# Reading a Greasy Groove with a Charged Rim: A Nanobody Against a RelE Family Toxin

The target is a RelE family toxin, from a type II toxin-antitoxin system, of the bacterium Rothia nasimurium. The site poses a mixed chemical problem. Its middle is oily, lined with leucines and valines from helices and a strand, and asks for greasy side chains that fill it well. Its rim is charged, mostly positive with a few acids, and asks for polar or oppositely charged partners. A binder has to satisfy both at once.

Every structure and every binding effect described here is computed, not measured at the bench.

Target sequence: MAYKVTLSRQAEKFLDRLLVGDRNSALDIHRALKELAENPRPIGSQKLEGSKNSYRIKVKVYRVLYRIDGDRIVVEVFKIGHRREVYRGL

Starting nanobody, the first template: EVQLQASGGGFVQPGGSLRLSCAASGSTSSLYAVGWFRQAPGKEREFVSAIIGFRPPFSYYADSVKGRFTISRDNSKNTVYLQMNSLRAEDTATYYCAPLEDLDDESEYDYWGQGTQVTVSS

This is the structural model for those sequences.
Amino acid sequence: MAYKVTLSRQAEKFLDRLLVGDRNSALDIHRALKELAENPRPIGSQKLEGSKNSYRIKVKVYRVLYRIDGDRIVVEVFKIGHRREVYRGL
Amino acid sequence: EVQLQASGGGFVQPGGSLRLSCAASGSTSSLYAVGWFRQAPGKEREFVSAIIGFRPPFSYYADSVKGRFTISRDNSKNTVYLQMNSLRAEDTATYYCAPLEDLDDESEYDYWGQGTQVTVSS
Repeated sequence: MAYKVTLSRQAEKFLDRLLVGDRNSALDIHRALKELAENPRPIGSQKLEGSKNSYRIKVKVYRVLYRIDGDRIVVEVFKIGHRREVYRGL
Repeated sequence: EVQLQASGGGFVQPGGSLRLSCAASGSTSSLYAVGWFRQAPGKEREFVSAIIGFRPPFSYYADSVKGRFTISRDNSKNTVYLQMNSLRAEDTATYYCAPLEDLDDESEYDYWGQGTQVTVSS
């Protein structure tokens, strides 16, 4: 059973802008999201330190931060950003 | 190669509505990531909206149209729609749809087709 992937408002706005500024990277991120639906802990996924169920994957210079809710079979992408900025405020 | 054809344009008064259609005549794989773009005379083609994926689809909008335009897909008809509400004079342009995965610098114009004219005028 595939996981449902949801995007926070921040993640959605980031991808809105990325589709204009770097379309190929936005498409790469979407391919990674499709893969998360089938396997929420792919090779290269790393648990965020100090978190219960938060993880990140890398797509080029970008990072996708997400939570796994196994009970509802949902992956919640709560932040997407450049590697230099994405961890600020966590 | 799949040709996407935009239709549904016309003349409308400010504040009016139109629904554009983007239909594929070939493989459905070209509908995974579909974008709407527009170009007014003397201006560069600009991004308007995109729909990516099927379960669930993700929808994206340029800031200038967010809240007024809605992109959707009807998989049974193999068609992507752009519902345009609260139209303004600055929305006047030729609108194009294209598969996002096939766009690049040299071939962008080969995939655009003729587009559909939207004119917002009192």

Residue numbers run sequentially along each chain as shown, so they differ from standard antibody numbering.

In the starting model, the binder's CDR2 covers much of the oily middle. Its Ile52 packs against the target's Leu19 and His30, and its Phe58 against the target's Val5, Leu7 and His30. From CDR3, binder Leu100 rests on target Arg23 and Leu27, while binder Leu103 packs on Arg23 and also bonds to it through its backbone. Binder Glu101 forms a salt bridge with target Arg31. The framework helps too: binder Phe47 packs on Val20, Tyr60 on Leu15, Asp16, Leu19 and His30, and Lys66 pairs with Asp16.

Each variant below is compared with the current template, which is replaced only when a variant is predicted to bind better.

## Y32H/S59H/L100I/L103M

Sort Y32H/S59H/L100I/L103M into one of three bins: stronger binder, weaker binder, or no change.

Weaker binder, by a large predicted margin, so the template stays. In the template, Tyr32 in CDR1 lightly touches the target's His30 and Lys34, and Ser59 in CDR2 grazes Glu12. Leu100 and Leu103 do more, both packing on Arg23. With all four mutations, the model no longer finds a dependable placement for the binder. One possible factor is that His32 adds a ring that can carry positive charge beside Lys34, but the four mutations can't be separated.

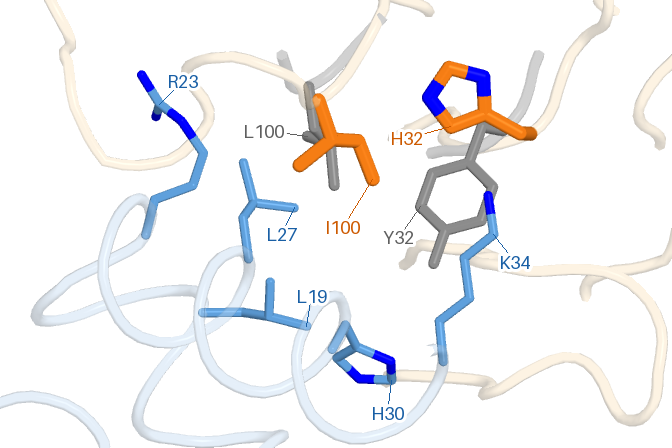
Y32H and L100I laid onto the earlier design's pose, near target Leu19, Arg23, Leu27, His30 and Lys34, with old side chains gray, new ones orange and target residues blue. Dashes in these pictures mark polar contacts in a single prediction; some don't hold up in repeat predictions, and the text doesn't count them.

## L31I/F58W

Is there any binding benefit from L31I/F58W?

None is predicted; the pair is a serious liability, and the template is kept. Leu31 in CDR1 has no lasting contact with the target, whereas Phe58 in CDR2 sits over Val5, Leu7 and His30. In the variant that arrangement can't be modelled reliably. Tryptophan is larger than phenylalanine, so it may be too big for this spot. Suspicion falls on F58W because Leu31 touches nothing, though the test doesn't isolate it.

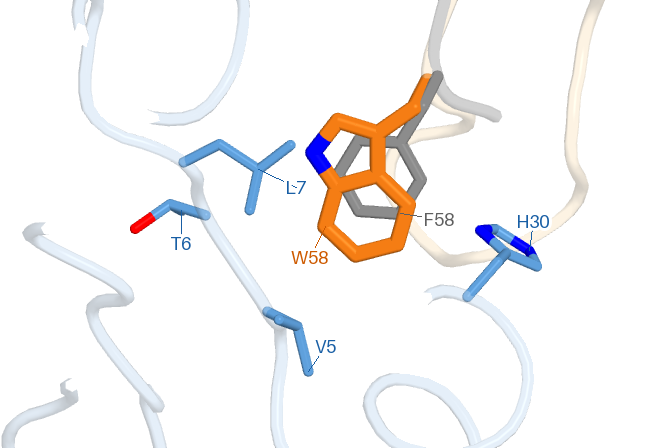
Close-up of F58W with target residues Val5, Thr6, Leu7 and His30.

## F58I/S59I

Does F58I/S59I cost us anything in binding to the target?

Yes, a great deal of binding is predicted to be lost, and the template doesn't change. These neighbors in CDR2 play unequal parts: Phe58 packs on the target's Val5, Leu7 and His30, while Ser59 only brushes Glu12. Once both are isoleucine, the binder has no trustworthy position on the target. Isoleucine is greasy but lacks phenylalanine's broad aromatic ring, which may leave the oily patch poorly covered. S59I could also contribute.

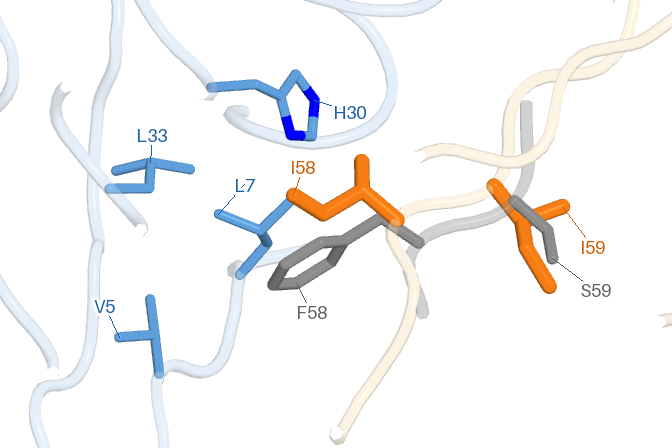
F58I and S59I laid onto the earlier design's pose, with target Val5, Leu7, His30 and Leu33.

## Y32F/I52V/F58W/D104Y

Should I expect Y32F/I52V/F58W/D104Y to leave binding to the target intact, or change it?

Change it, for the worse: the predicted loss is plain, if not as steep as the ones above, and the template holds its place. The mutations span CDR1, CDR2 and CDR3. Ile52 and Phe58 supply real packing in the template, on Leu19 and His30 and on Val5, Leu7 and His30 respectively. Tyr32 and Asp104 make only light contact, the latter with Arg23. The variant's binding position is uncertain, so its contacts can't explain why the loss is milder. Altering two packing residues together is a reasonable suspect for the loss itself.

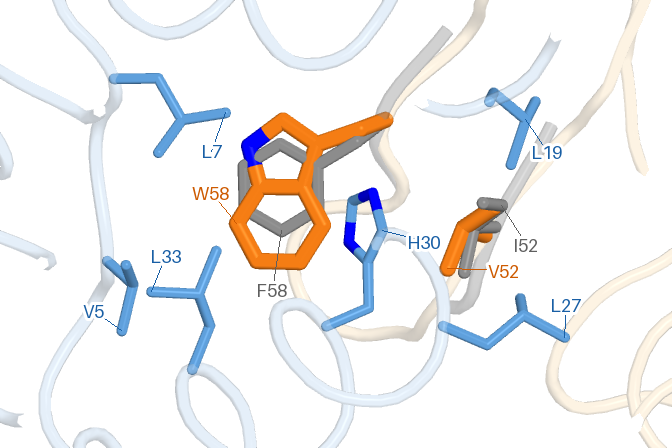
Close-up of F58W and I52V with target Val5, Leu7, Leu19, Leu27, His30 and Leu33.

## D105S/E108D

Sort D105S/E108D into one of three bins: stronger binder, weaker binder, or no change.

No change is predicted, and the template carries on as it was. Both residues lie in CDR3, and neither holds a steady contact with the target before or after mutation. Asp105 gives up its negative charge on becoming serine; Glu108 keeps its charge on a shorter side chain. The likely reason for the flat result is simply that neither side chain is doing work at the interface.

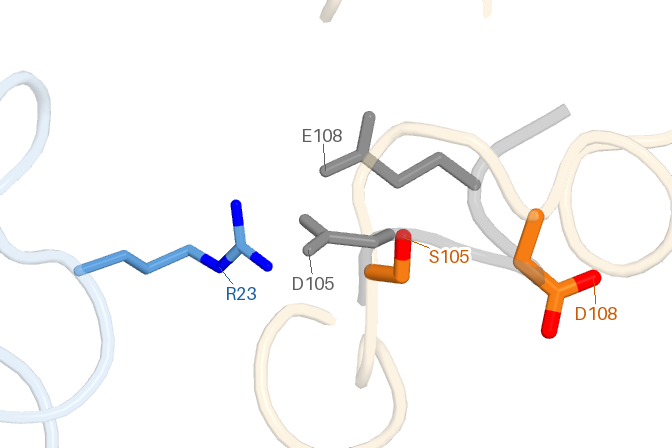
Close-up of E108D and D105S with target Arg23.

## I52V/F54G

Is there any binding benefit from I52V/F54G?

No; the pair is predicted to be a heavy liability, and the template remains. Both positions are in CDR2, but only Ile52 presses on the target, against Leu19 and His30. Phe54 has no steady partner there. The variant loses its well-defined docking. Valine is slightly smaller than isoleucine, so it may fill the space between Leu19 and His30 less completely. Whether F54G adds to the damage can't be told from this pair.

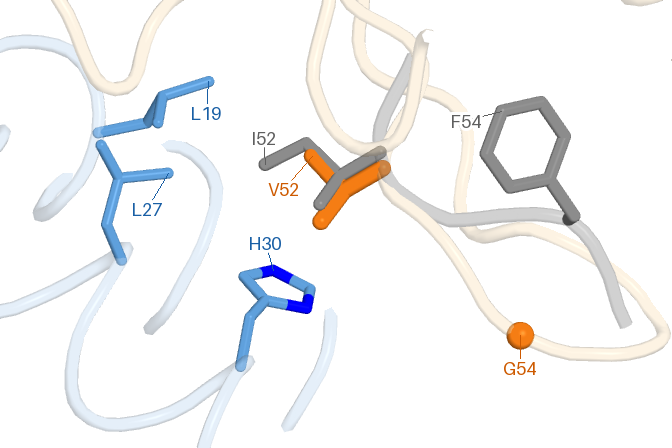
Close-up of I52V and F54G with target Leu19, Leu27 and His30.

## A50L/L103D

Does A50L/L103D cost us anything in binding to the target?

Yes, the predicted loss is large, and the template is retained. Ala50 in CDR2 lightly meets the target's Leu19. Leu103 in CDR3 packs on Arg23 and makes a backbone hydrogen bond to it. An aspartate might look attractive beside a positive arginine, yet the variant has no dependable bound model. Perhaps the charge doesn't make up for leucine's lost greasy surface, though the larger side chain at position 50 may be at fault instead.

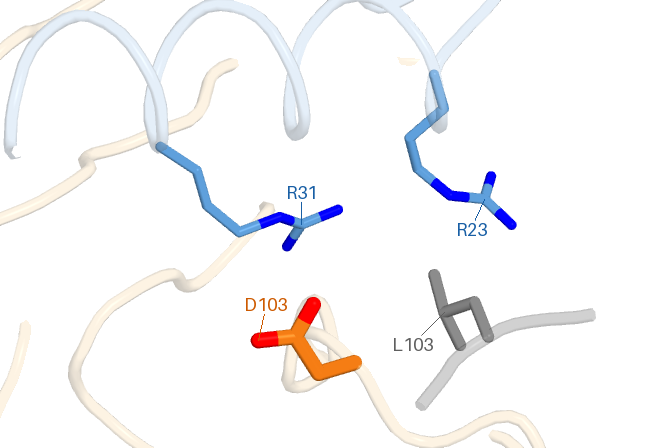
L103D laid onto the earlier design's pose, with target Arg23 and Arg31.

## A50V/F58G/L100F/L103D

Should I expect A50V/F58G/L100F/L103D to leave binding to the target intact, or change it?

Change it, much for the worse, according to the prediction; the template stands. The mutations reach across CDR2 and CDR3. Three of the four replaced residues pack firmly in the template: Phe58 on Val5, Leu7 and His30, Leu100 on Arg23 and Leu27, and Leu103 on Arg23. Ala50 only skims Leu19. No clear binding arrangement survives. F58G offers the simplest partial explanation, since glycine has no side chain with which to cover the oily patch, but the blame can't be divided.

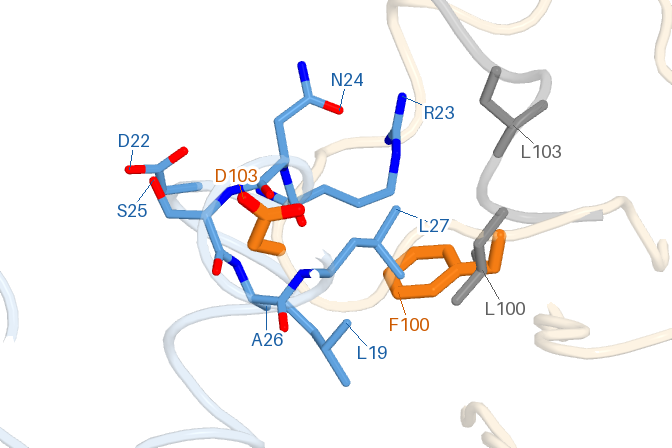
L100F and L103D laid onto the earlier design's pose, with target Leu19, Asp22, Arg23, Asn24, Ser25, Ala26 and Leu27.

## P56V/L100F

Sort P56V/L100F into one of three bins: stronger binder, weaker binder, or no change.

Weaker binder, with a large predicted drop, so the template is unchanged. Pro56 in CDR2 lightly touches the target's Val5, while Leu100 in CDR3 packs on Arg23 and Leu27. The variant's placement on the target becomes unclear. Phenylalanine is greasy like leucine but bulkier, and may not suit the space beside Leu27. Replacing the proline could matter as well.

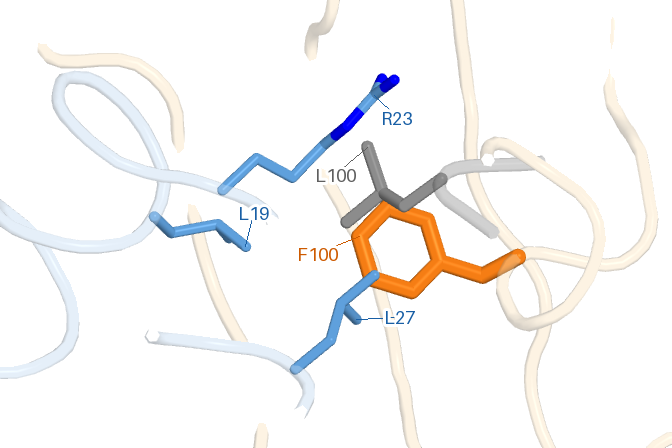
Close-up of L100F with target Leu19, Arg23 and Leu27.

## Y32Q/D104G

Is there any binding benefit from Y32Q/D104G?

None is predicted. It's a marked liability, and the template goes forward unaltered. Tyr32 in CDR1 makes slight contact with the target's His30 and Lys34, and Asp104 in CDR3 makes slight contact with Arg23. Neither looks vital in the template, yet changing both leaves the model without a settled interface. Glutamine lacks tyrosine's large aromatic ring, which may matter beside His30, but the light contacts don't really account for so large a loss.

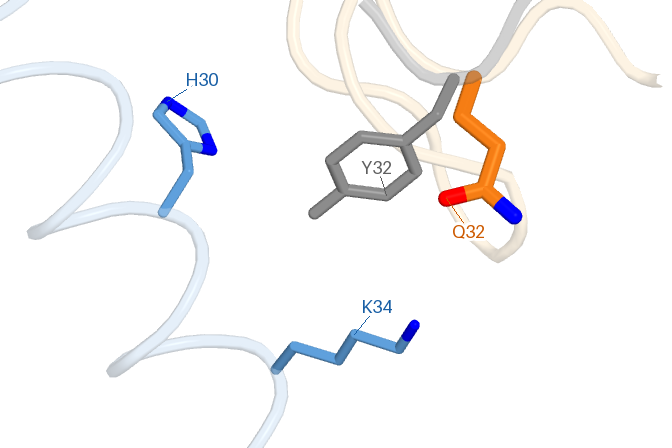
Y32Q laid onto the earlier design's pose, with target His30 and Lys34.

## Y32F/E106D

Does Y32F/E106D cost us anything in binding to the target?

No, it is predicted to gain binding, and this variant becomes the new template. In CDR1, Tyr32 had only light contact with the target's His30 and Lys34; Phe32 packs on both and on Arg31 too. In CDR3, residue 106 has no steady target contact as either glutamate or aspartate. Phenylalanine lacks tyrosine's polar hydroxyl, so it may pack more readily here. The contacts point to Y32F, though E106D hasn't been tested apart from it.

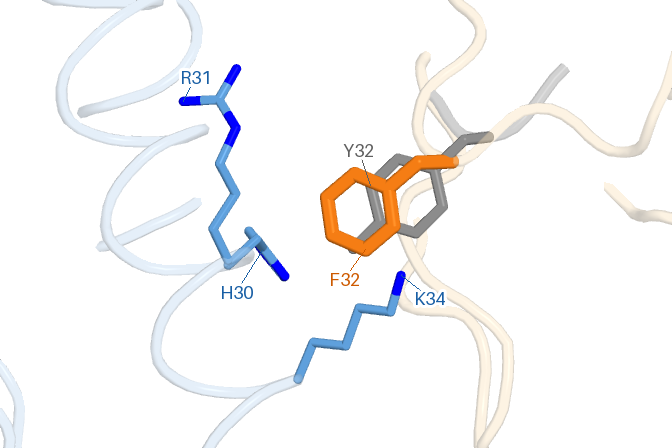
Close-up of Y32F with target His30, Arg31 and Lys34.

## T28I/E108D

Should I expect T28I/E108D to leave binding to the target intact, or change it?

Leave it intact, the prediction says, so the Y32F/E106D design remains the template. Thr28 in CDR1 and Glu108 in CDR3 both lack steady contacts with the target, and their replacements find none. Isoleucine is greasier than threonine, but that probably gives little advantage where no target surface is close by.

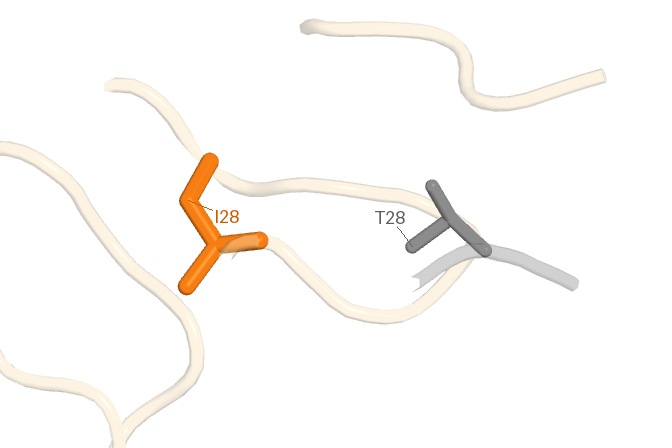
T28I, with the old binder laid onto the new pose and no target residue close enough to be drawn.

## F54G/R55G/D104S/S107N

Sort F54G/R55G/D104S/S107N into one of three bins: stronger binder, weaker binder, or no change.

Stronger binder, by prediction, and the variant takes over as the template. Phe54 and Arg55 in CDR2 have no steady contact with the target, and neither do the glycines that replace them. The visible changes are in CDR3. Position 104 goes from light touches on Arg23 and Asn24 to a backbone hydrogen bond with Arg23. Asn107 adds a hydrogen bond to Arg23, and the unmutated Asp105 gains one to Asn24. These extra polar contacts may explain the gain, but four mutations share it. F54G also proves acceptable in this company, which deepens suspicion of I52V in the earlier I52V/F54G pair.

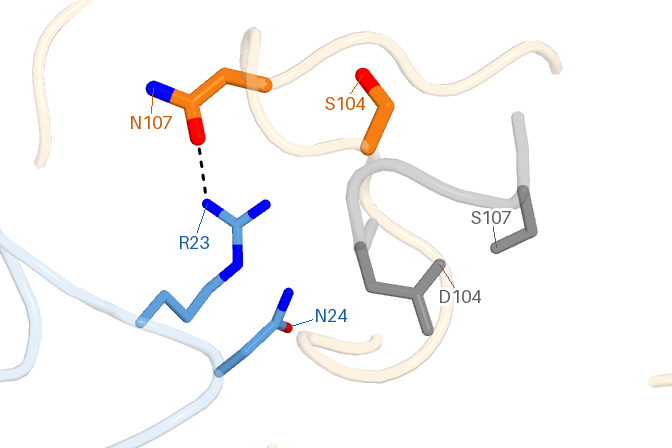
Close-up of D104S and S107N with target Arg23 and Asn24.

## F32Y/S104D

Is there any binding benefit from F32Y/S104D?

None; a large loss is predicted, and the template is left alone. This variant restores the starting residues at two positions. Phe32 packs on the target's His30 and Arg31. Tyr32 instead packs on Lys34, and its side chain bonds to the backbone of His30. Asp104 keeps the backbone hydrogen bond to Arg23 that Ser104 makes, while the binder's Ile52 loses its packing on Leu27. The lost packing may outweigh the new hydrogen bond, yet these modest shifts don't fully explain the size of the drop, nor show which mutation causes it.

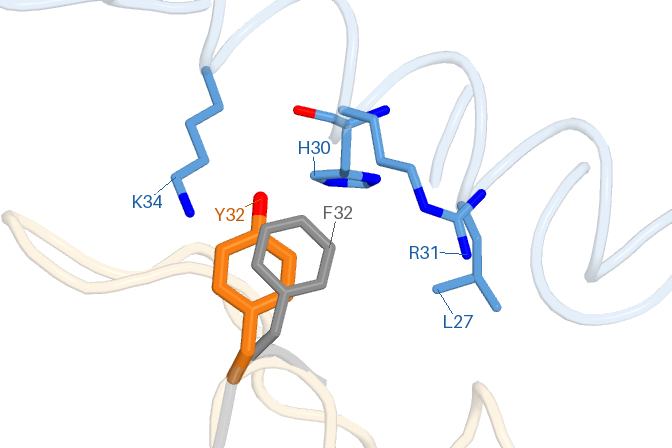
Close-up of F32Y with target Leu27, His30, Arg31 and Lys34.

## P57Q/D105S

Does P57Q/D105S cost us anything in binding to the target?

No, binding is predicted to improve, and the variant becomes the template. Residue 57 in CDR2 has no steady target contact as proline or glutamine. In CDR3, Asp105 gives up its hydrogen bond to Asn24, and Ser105 merely grazes Arg23. Meanwhile the neighboring Pro56, itself unmutated, now packs on the target's Leu33 and Lys34. That added packing may more than repay the lost hydrogen bond, though which mutation brings it about is unresolved.

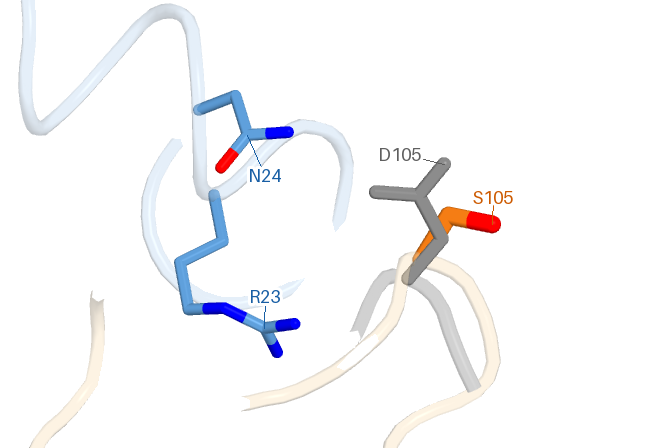
Close-up of D105S with target Arg23 and Asn24.

## I52T/F58Y/L103G/S105Y

Should I expect I52T/F58Y/L103G/S105Y to leave binding to the target intact, or change it?

Change it, strongly for the worse, on the model's account; the template survives. Ile52 now packs on the target's Leu19, Leu27 and His30, and Phe58 on Val5, Leu7, His30 and Leu33. Leu103 holds Arg23 by packing and by its backbone, while Ser105 adds little. With all four replaced, the docking is no longer well defined. Threonine and tyrosine both bring hydroxyls to an oily region, a plausible part of the trouble, but L103G and S105Y cloud the picture.

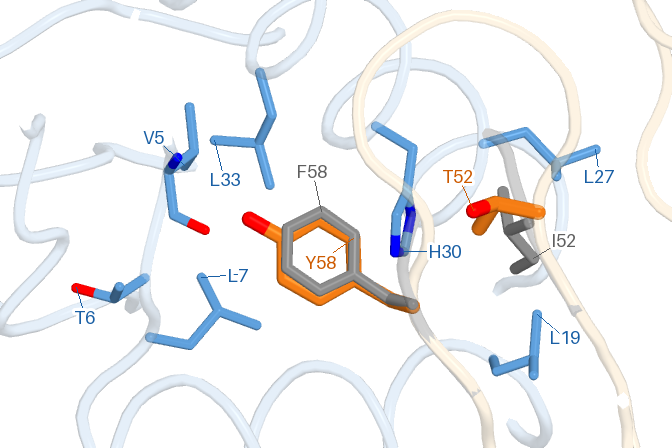
F58Y and I52T laid onto the earlier design's pose, with target Val5, Thr6, Leu7, Leu19, Leu27, His30 and Leu33.

## F32Q/F58I/L103Q/S105Q

Sort F32Q/F58I/L103Q/S105Q into one of three bins: stronger binder, weaker binder, or no change.

Weaker binder, with a steep predicted fall, and the template stays in place. Phe32, Phe58 and Leu103 all pack on the target: on His30 and Arg31, on the Val5, Leu7, His30 and Leu33 patch, and on Arg23. Ser105 only brushes Arg23. The variant yields no reliable interface. Polar glutamines at positions 32 and 103 are poor substitutes for greasy side chains, which may account for some of the loss.

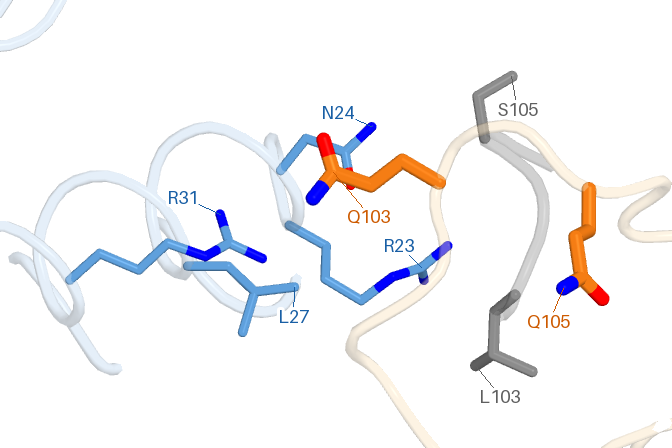
L103Q and S105Q laid onto the earlier design's pose, with target Arg23, Asn24, Leu27 and Arg31.

## The design that comes out ahead

The best design overall is the P57Q/D105S variant, which also carries the mutations from the two earlier gains. It is predicted to bind far better than the starting nanobody.

Final nanobody sequence: EVQLQASGGGFVQPGGSLRLSCAASGSTSSLFAVGWFRQAPGKEREFVSAIIGGGPQFSYYADSVKGRFTISRDNSKNTVYLQMNSLRAEDTATYYCAPLEDLSSDNEYDYWGQGTQVTVSS

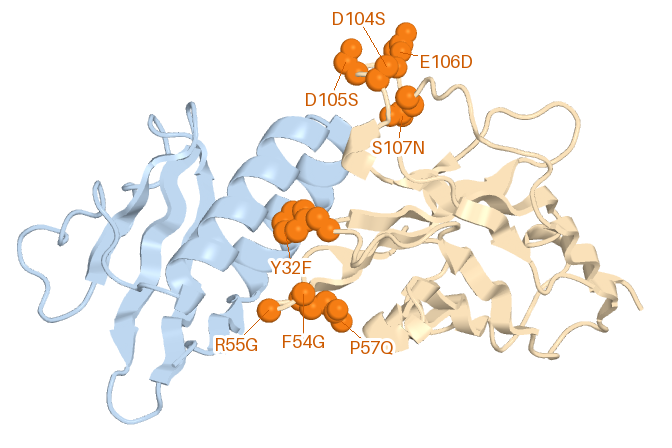
The whole final complex, with the target pale blue, the binder pale orange and the side chains that differ from the start shown as orange spheres.

## What this target wants from a binder

The predictions favor a greasy CDR2 core. Phe58 covers the target's Val5, Leu7, His30 and Leu33, and every variant that replaces it, with tryptophan, isoleucine, glycine or tyrosine, is predicted to be weaker. Ile52 fills the space by Leu19, Leu27 and His30, and variants with valine or threonine there also lose. Each replacement came with other mutations, so the safe advice is to keep both residues, not to treat either as proven essential.

In CDR3, leucine is the favored choice at positions 100 and 103, near Arg23 and Leu27. No variant that changes either one holds its binding, whether the newcomer is greasy, polar or charged, though again none was tried alone. At position 32, phenylalanine looks better than tyrosine beside His30 and Arg31, and histidine and glutamine appear only in losing variants. It can't rescue a variant whose core is disturbed.

Around the charged rim, Glu101 pairs with Arg31 and Lys66 with Asp16. Neither was varied, nor were Phe47 and Tyr60, which pack along the target's helices, so keeping them is sensible but untested. Ser104 and Asn107 add hydrogen bonds to Arg23 in the final model.

Freedom lies where contacts are absent. Positions 28 and 108 tolerate the mutations tried, and glycines at 54 and 55 are compatible with a gain. What to avoid is disturbing the greasy core, or counting on one new polar contact to pay for lost packing.